User: The target is a sigma factor from Eubacteriales, possibly just one domain of it: MNREEEIRLVRKAVRGNPDAYGQLIRQYQEYLYRMAFLQMKNEQDALDLVGSVILKGYQNIKDLKNPEWFKTWICLHRRVPDPLCQNRVRRTVLRRVPHRRHRESLS

The starting design is a 92-residue minibinder: MSEELTDQLLDLIEKIRERRKSAEDPENLAAKAFEDVMDLEESTGGRVENRALDDFMRALARIIRSGGRLSKEQKFRIFDDALDALERDVLA

Structure prediction before any mutation:
């Protein structure tokens, strides 16, 4: 994908086009995984981080002011705690401290 | 951190400072610096990571995401303070 084509897709994604966002992610997903793995040093944790980054990117793409920065902008979500990632420990704790009558689902 | 990684970080800091001298847009400056650090992370297999570098990257992200909530002058101040802090840590 050339620079001009990427910028066109970014502008479409900023306007809410989910197919354009999906095309951008397909281009960057291998890079995102590689950088996530350098950070997490664990395959499953890296995959989880990439999913969080993709979701945060989708939720916030309308705030991207300069299409030329898409690569950097999507990657910065690796450095900002995602509520889903921060809540991962909380969700695990909640499932492991259920109402006492339902604990068998966690074993 | 190894002497080689320290030298690579100092070289990166110098590159960023040179770009800062003529920068007119703090968001563009921050985006380019963020990209350069990502390139170093990749080339070193993540070995360059430390708390000061993470703090610097978070400051860059704040500048890029801030939009109109921060003035141009505030963005440059955040950038300059973060870069100075990173350099102090690397030289310590």
């Amino acid at each position: 994908m050339n620079r001009e084509e990427e910028i066109r897709l970014v502008r479409k994604a900023v306007r809410g086009n989910p197919d354009a966002y999906g095309q951008l992610i397909r281009q960057y997903q291998e890079y995102l995984y590689r950088m996530a793995f350098l950070q997490m040093k664990n395959e499953q944790d890296a995959l989880d981080l990439v999913g969080s980054v993709i979701l945060k990117g989708y939720q916030n793409i309308k705030d991207l002011k300069n299409p030329e920065w898409f690569k950097t902008w999507i990657c910065l979500h690796r450095r900002v705690p995602d509520p889903l990632c921060q809540n991962r420990v909380r969700r695990t704790v909640l499932r492991r401290v259920p109402h006492r009558r339902h604990r068998e689902s966690l074993s | 951190m190894s002497e080689e990684l320290t030298d690579q970080l100092l070289d990166l800091i110098e590159k960023i400072r040179e770009r800062r001298k003529s920068a007119e847009d703090p968001e563009n400056l921050a985006a380019k610096a963020f990209e350069d650090v990502m390139d170093l992370e990749e080339s070193t297999g993540g070995r360059v990571e430390n708390r000061a570098l993470d703090d610097f990257m978070r400051a860059l992200a704040r500048i890029i995401r801030s939009g109109g909530r921060l003035s141009k002058e505030q963005k440059f101040r955040i950038f300059d303070d973060a870069l100075d802090a990173l350099e102090r840590d690397v030289l310590a």

Where do they meet?

Expert: The binder's second and third helices lie against a mostly helical site, where the target offers the nonpolar side chains of Met35, Trp69 and Leu76, the hydroxyl of Thr72, and the positive charges of Arg34, Arg78 and Arg79. All structures and binding outcomes here are predictions from modeled complexes, not measurements.

User: The first step is p.Arg65Trp, in the binder's third helix, where the arginine rests against target Leu76 and Val80. What happens?

Expert: Predicted binding is reduced. Tryptophan touches target Trp73, Leu76 and His77, but the binder shifts and loses its salt bridges from Glu41 to target Arg78 and from Glu49 to target Arg79. Accommodating the rigid ring probably costs more than it gains.

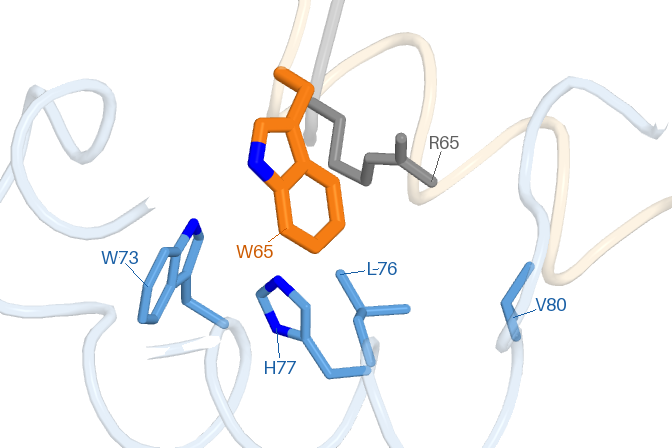
The p.Arg65Trp site with target Trp73, Leu76, His77 and Val80; in close-ups the old side chain is gray, the new one orange and the target's residues blue. The close-ups each come from a single predicted structure, whose polar contacts are dashed; the text counts only contacts that most of the models share.

User: In the same helix, Arg58 hydrogen-bonds to the backbone of target Arg79. What about p.Arg58Leu?

Expert: It ranks about the same, so the starting design stays. Leucine only grazes that arginine, which suggests the hydrogen bond is dispensable.

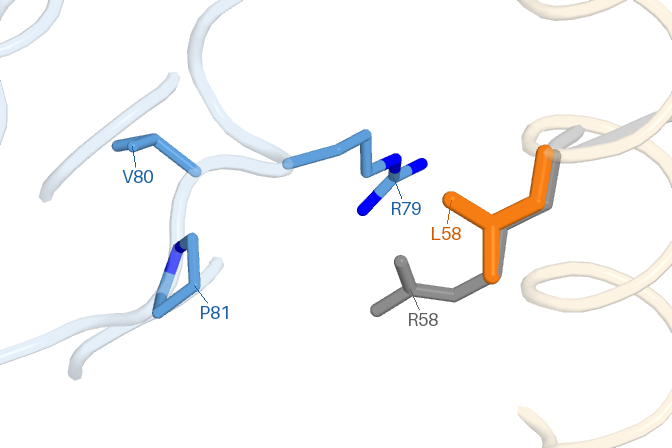
The p.Arg58Leu site with target Arg79, Val80 and Pro81.

User: In the binder's second helix, Glu35 just brushes target Thr72. How does p.Glu35Asp fare?

Expert: Predicted binding is improved, making this the best design so far. Aspartate hydrogen-bonds to Thr72, and binder Asp39 gains a salt bridge with target Lys71, although some contacts elsewhere lapse. Being one carbon shorter seems to put the carboxylate where the threonine can use it.

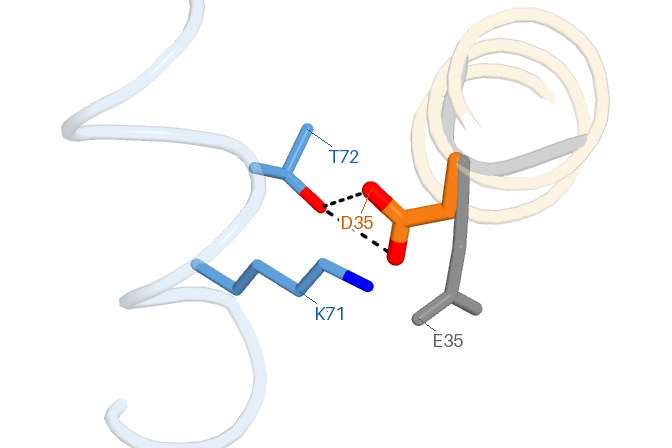
The p.Glu35Asp site with target Lys71 and Thr72.

User: With Asp35 in place, binder Arg65 hydrogen-bonds to the target backbone at Leu76 and Val80. What does p.Arg65Val do?

Expert: It ranks far lower. Valine still touches Leu76, but its side chain has neither the length nor the donors for those hydrogen bonds, which may explain the drop.

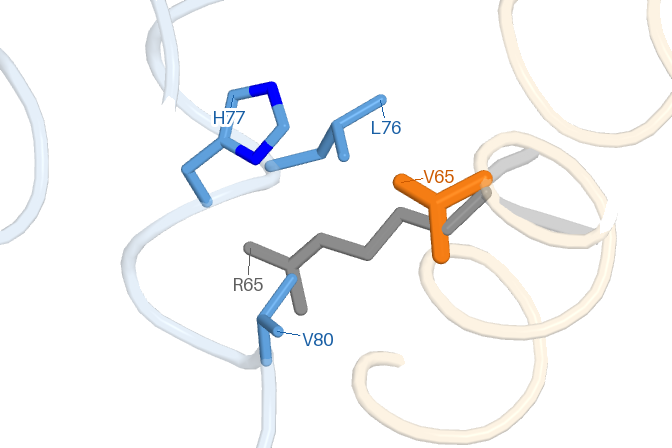
The p.Arg65Val site with target Leu76, His77 and Val80, the old binder laid onto the new pose.

User: And p.Arg65Ala, replacing the same backbone-bonding arginine?

Expert: Predicted binding is greatly reduced, and the binder has no reliable placement. A methyl group presumably cannot stand in for the arginine's reach and polar tip.

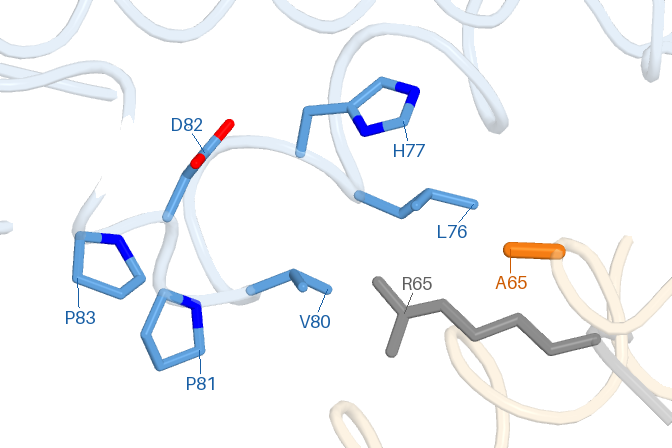
The p.Arg65Ala site with target Leu76, His77 and Val80 through Pro83.

User: Binder Phe34, in the second helix, lies across target Thr72, Cys75, Leu76, Arg79 and Val80. What comes of p.Phe34Leu?

Expert: Predicted binding is essentially unchanged, and phenylalanine stays. Leucine keeps only the Leu76 contact, while binder Met38 now meets target Thr72 and Leu76. That neighbor may compensate for the missing ring.

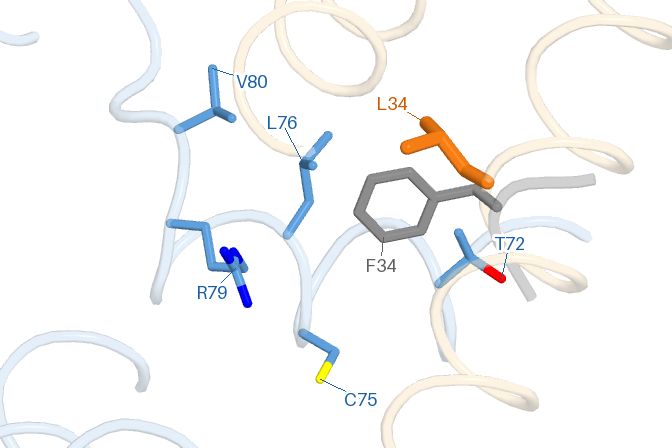
The p.Phe34Leu site with target Thr72, Cys75, Leu76, Arg79 and Val80.

User: Further along that helix, Glu41 forms a salt bridge with target Arg79. What about p.Glu41Trp?

Expert: The variant ranks far lower, and its position on the target is uncertain. The likely cost is losing a negative charge beside the target's arginines, perhaps compounded by bulk.

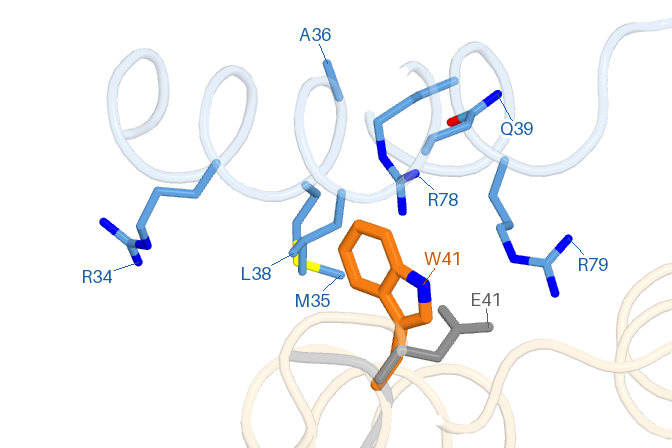
The p.Glu41Trp variant laid onto the earlier pose, with nearby target residues including Met35, Arg78 and Arg79.

User: What does p.Arg65Gly do, in place of the arginine that bonds to the backbone of target Leu76 and Val80?

Expert: Predicted binding is sharply reduced, with no dependable docked arrangement. Glycine removes the side chain altogether and may also loosen the helix.

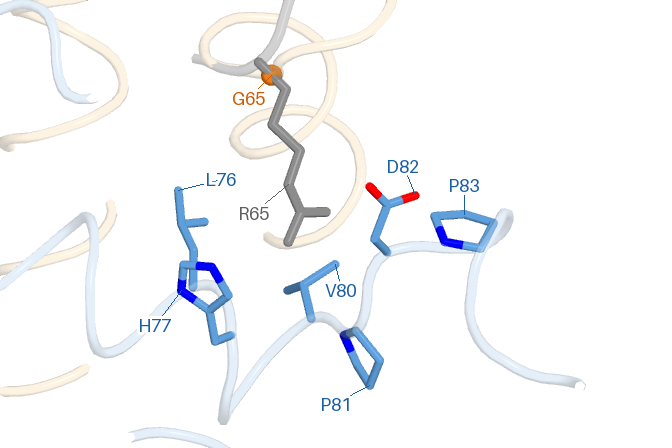
The p.Arg65Gly variant laid onto the earlier pose, with target Leu76, His77 and Val80 through Pro83.

User: Asp54, in the binder's third helix, also makes a salt bridge with target Arg79. How does p.Asp54Lys compare?

Expert: It ranks far lower and yields no trustworthy complex. Reversing the charge removes the bridge and probably adds repulsion.

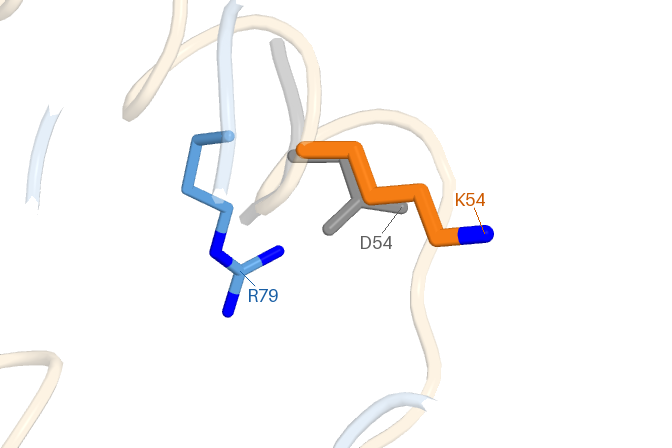
The p.Asp54Lys site with target Arg79.

User: Ala31, in the binder's second helix, sits against target Trp69. What follows from p.Ala31Val?

Expert: It ranks higher, and Val31 joins Asp35 in the best design so far. Valine touches both Trp69 and Thr72. Binder Glu27, Asn28 and Met38 gain contacts too, though Phe34 loses some and Asp39 loses its bridge. The extra methyl groups plausibly fill space that alanine leaves empty.

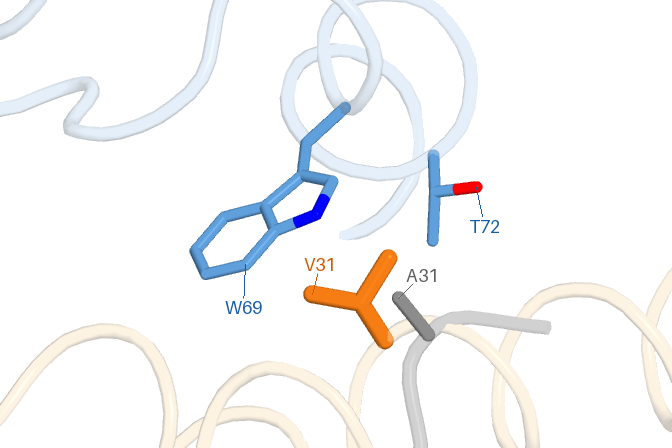
The p.Ala31Val site with target Trp69 and Thr72.

User: That valine now touches target Trp69 and Thr72. What about p.Val31Leu?

Expert: Predicted binding is reduced. Leucine meets the same residues, but binder Glu27 and Asn28 lose touch with Trp69. The longer side chain may hold this end of the helix away, suggesting that valine is about the size that fits.

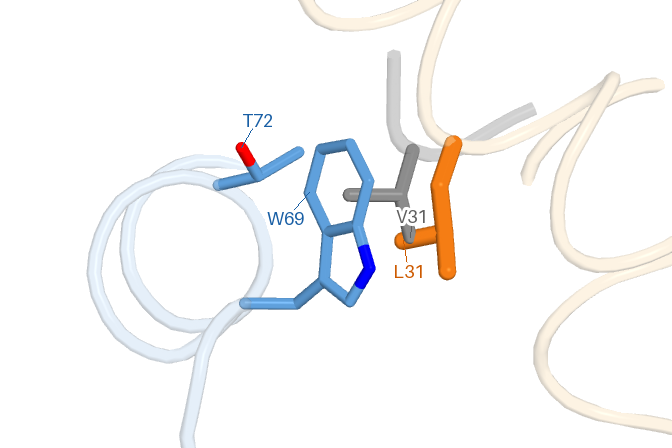
The p.Val31Leu site with target Trp69 and Thr72.

User: How does p.Asp54Ala do, replacing the aspartate paired with target Arg79?

Expert: It ranks far lower, without a credible placement. Alanine brings no repulsion, so together with the lysine result this points to a need for the aspartate itself, most likely its charge.

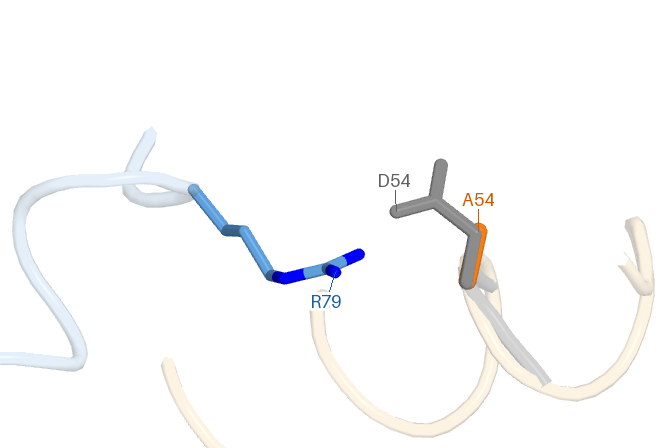
The p.Asp54Ala variant laid onto the earlier pose, with target Arg79.

User: Binder Asp35 hydrogen-bonds to target Thr72. What happens with p.Asp35Tyr?

Expert: Predicted binding is greatly reduced, and the docking becomes uncertain. Tyrosine has a hydroxyl, but probably holds it too far out to reproduce aspartate's bond.

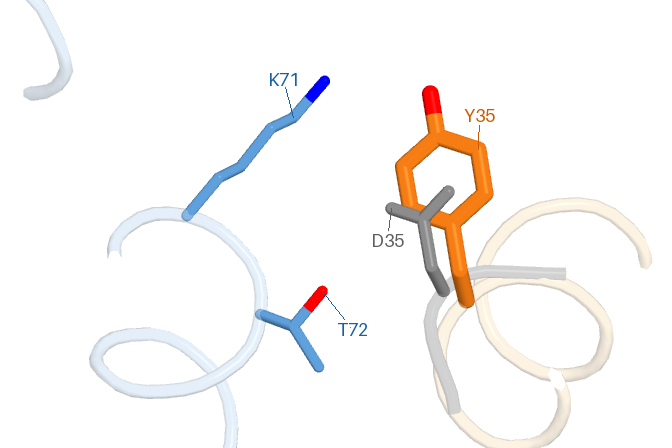
The p.Asp35Tyr site with target Lys71 and Thr72.

User: A helical turn away, binder Met38 nestles among target Met35, Thr72 and Cys75. And p.Met38Lys?

Expert: That ranks lower. Lysine still touches Met35 and Cys75 and adds a hydrogen bond to target Tyr31, but loses Thr72. The new bond apparently does not repay putting a positive charge in a largely nonpolar spot on a basic surface.

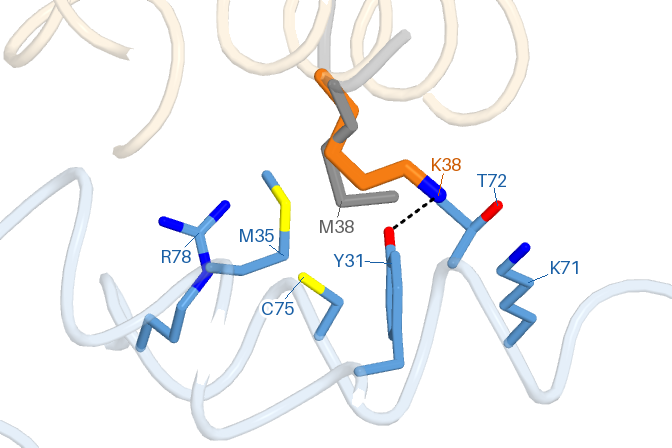
The p.Met38Lys site with target Tyr31, Met35, Lys71, Thr72, Cys75 and Arg78.

User: What about p.Asp35Leu, again replacing the hydrogen-bond partner of target Thr72?

Expert: Predicted binding is much reduced. Leucine lies against target Lys71 and Thr72, but its side chain cannot hydrogen-bond. Alongside glutamate and tyrosine, it suggests that this position needs both a short reach and a polar end.

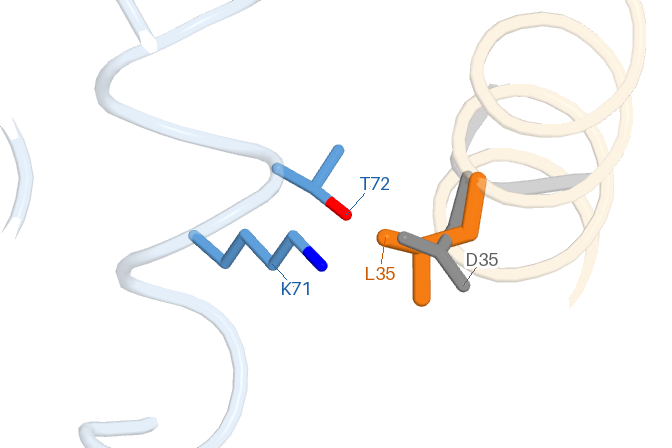
The p.Asp35Leu site with target Lys71 and Thr72.

User: Glu42, late in the binder's second helix, forms a salt bridge with target Arg34 and touches target Met35. What does p.Glu42Ile do?

Expert: The ranking is about level, so glutamate stays. Isoleucine rests against target Tyr31 and Met35, and this nonpolar contact may offset the lost bridge.

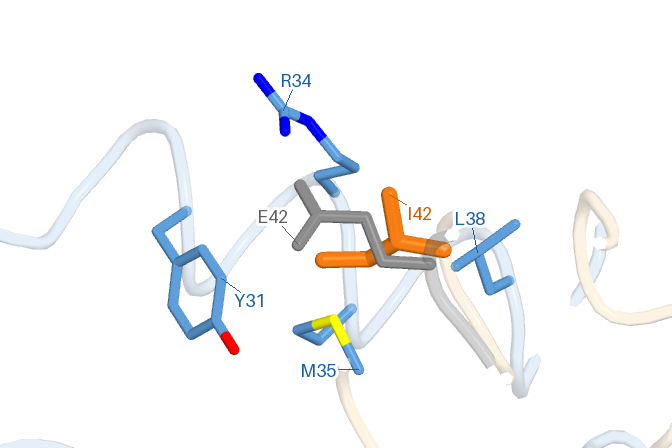
The p.Glu42Ile site with target Tyr31, Arg34, Met35 and Leu38.

User: Binder Phe34 now touches target Thr72, Leu76 and Arg79. How does p.Phe34Gln fare?

Expert: Predicted binding is reduced. Glutamine only skims Thr72 and Leu76, and binder Ala61 also loses Leu76. Since leucine is tolerated here, nonpolar character seems to matter more than aromaticity.

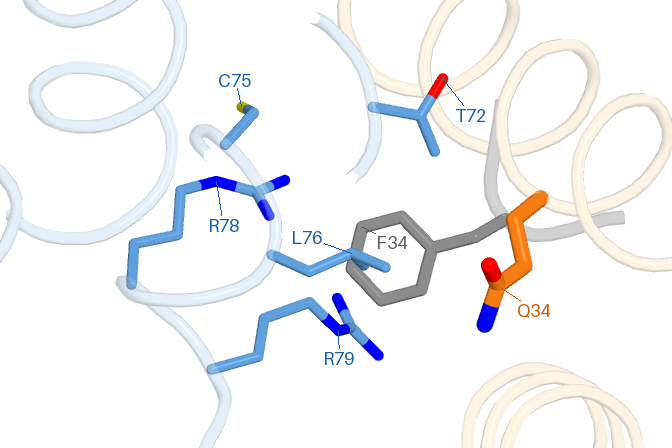
The p.Phe34Gln site with target Thr72, Cys75, Leu76, Arg78 and Arg79.

User: Binder Glu41 now pairs with both target Arg78 and Arg79 and touches target Met35. What about p.Glu41Asn?

Expert: It ranks far lower. Asparagine loses the salt bridges and makes only glancing contact with target Leu38. With a small neutral residue faring badly as well as a large one, the missing carboxylate is the likely common cause.

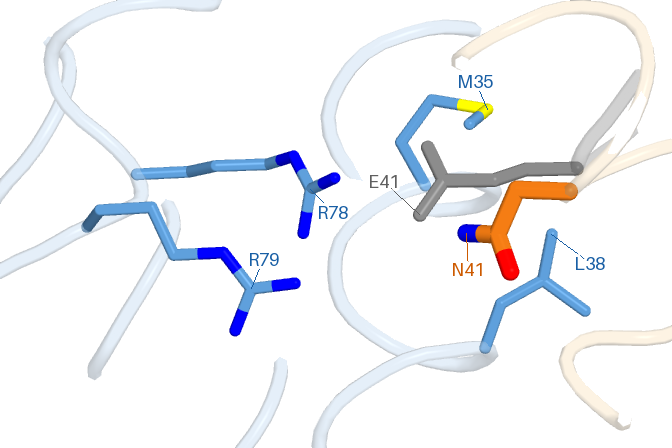
The p.Glu41Asn site with target Met35, Leu38, Arg78 and Arg79.

User: Met57, in the binder's third helix, lies along target Arg79. What comes of p.Met57Gln?

Expert: Predicted binding is improved, and the mutation is kept. Glutamine lies along the same arginine, so the contacts do not explain the gain. A polar amide may simply suit these charged surroundings better.

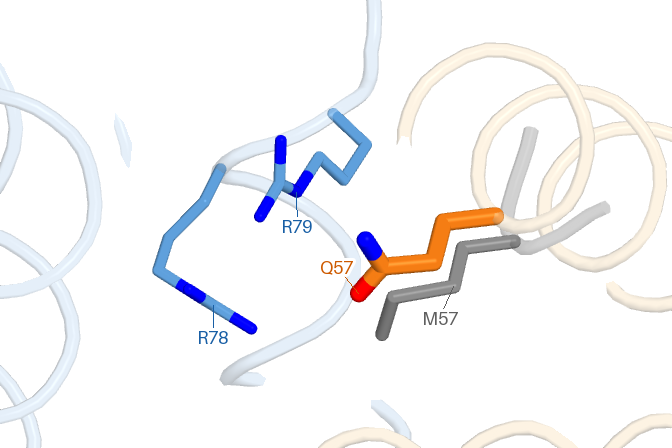
The p.Met57Gln site with target Arg78 and Arg79.

User: Which design is best overall?

Expert: The one carrying p.Ala31Val + p.Glu35Asp + p.Met57Gln, which ranks far higher than the start and has a confidently predicted interface: MSEELTDQLLDLIEKIRERRKSAEDPENLAVKAFDDVMDLEESTGGRVENRALDDFQRALARIIRSGGRLSKEQKFRIFDDALDALERDVLA

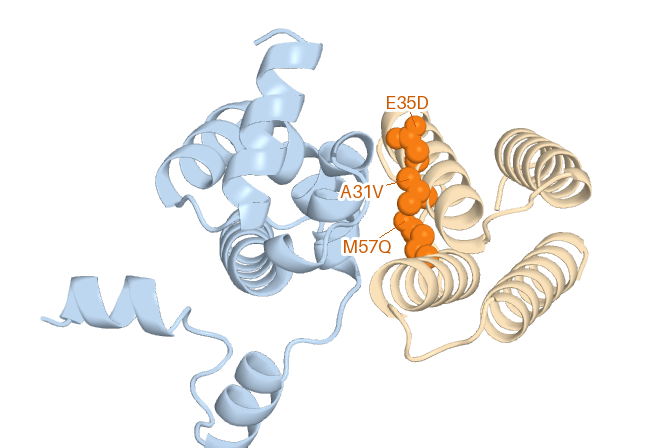
The whole final complex, with the target pale blue, the binder pale orange and the side chains that differ from the start as orange spheres.

User: What does this target want from a binder?

Expert: The predictions favor acidic side chains at binder positions 41 and 54, facing target Arg78 and Arg79, with glutamine preferred over methionine nearby at 57. They favor arginine at 65, which in the final model touches target Leu76, His77 and Val80 and hydrogen-bonds to target Asn60.

Along the binder's second helix, they favor valine at 31 against target Trp69, a nonpolar residue at 34 over target Leu76, aspartate at 35 for target Thr72, and methionine at 38 beside target Met35 and Cys75. Binder positions 42 and 58 look more forgiving, as each tolerates a nonpolar replacement.

The changes they disfavor are removing the acid at 41 or 54, swapping arginine at 65 for something small or for tryptophan, enlarging 31 to leucine, making 34 polar, placing a bulky or nonpolar residue at 35, and putting a positive charge at 38.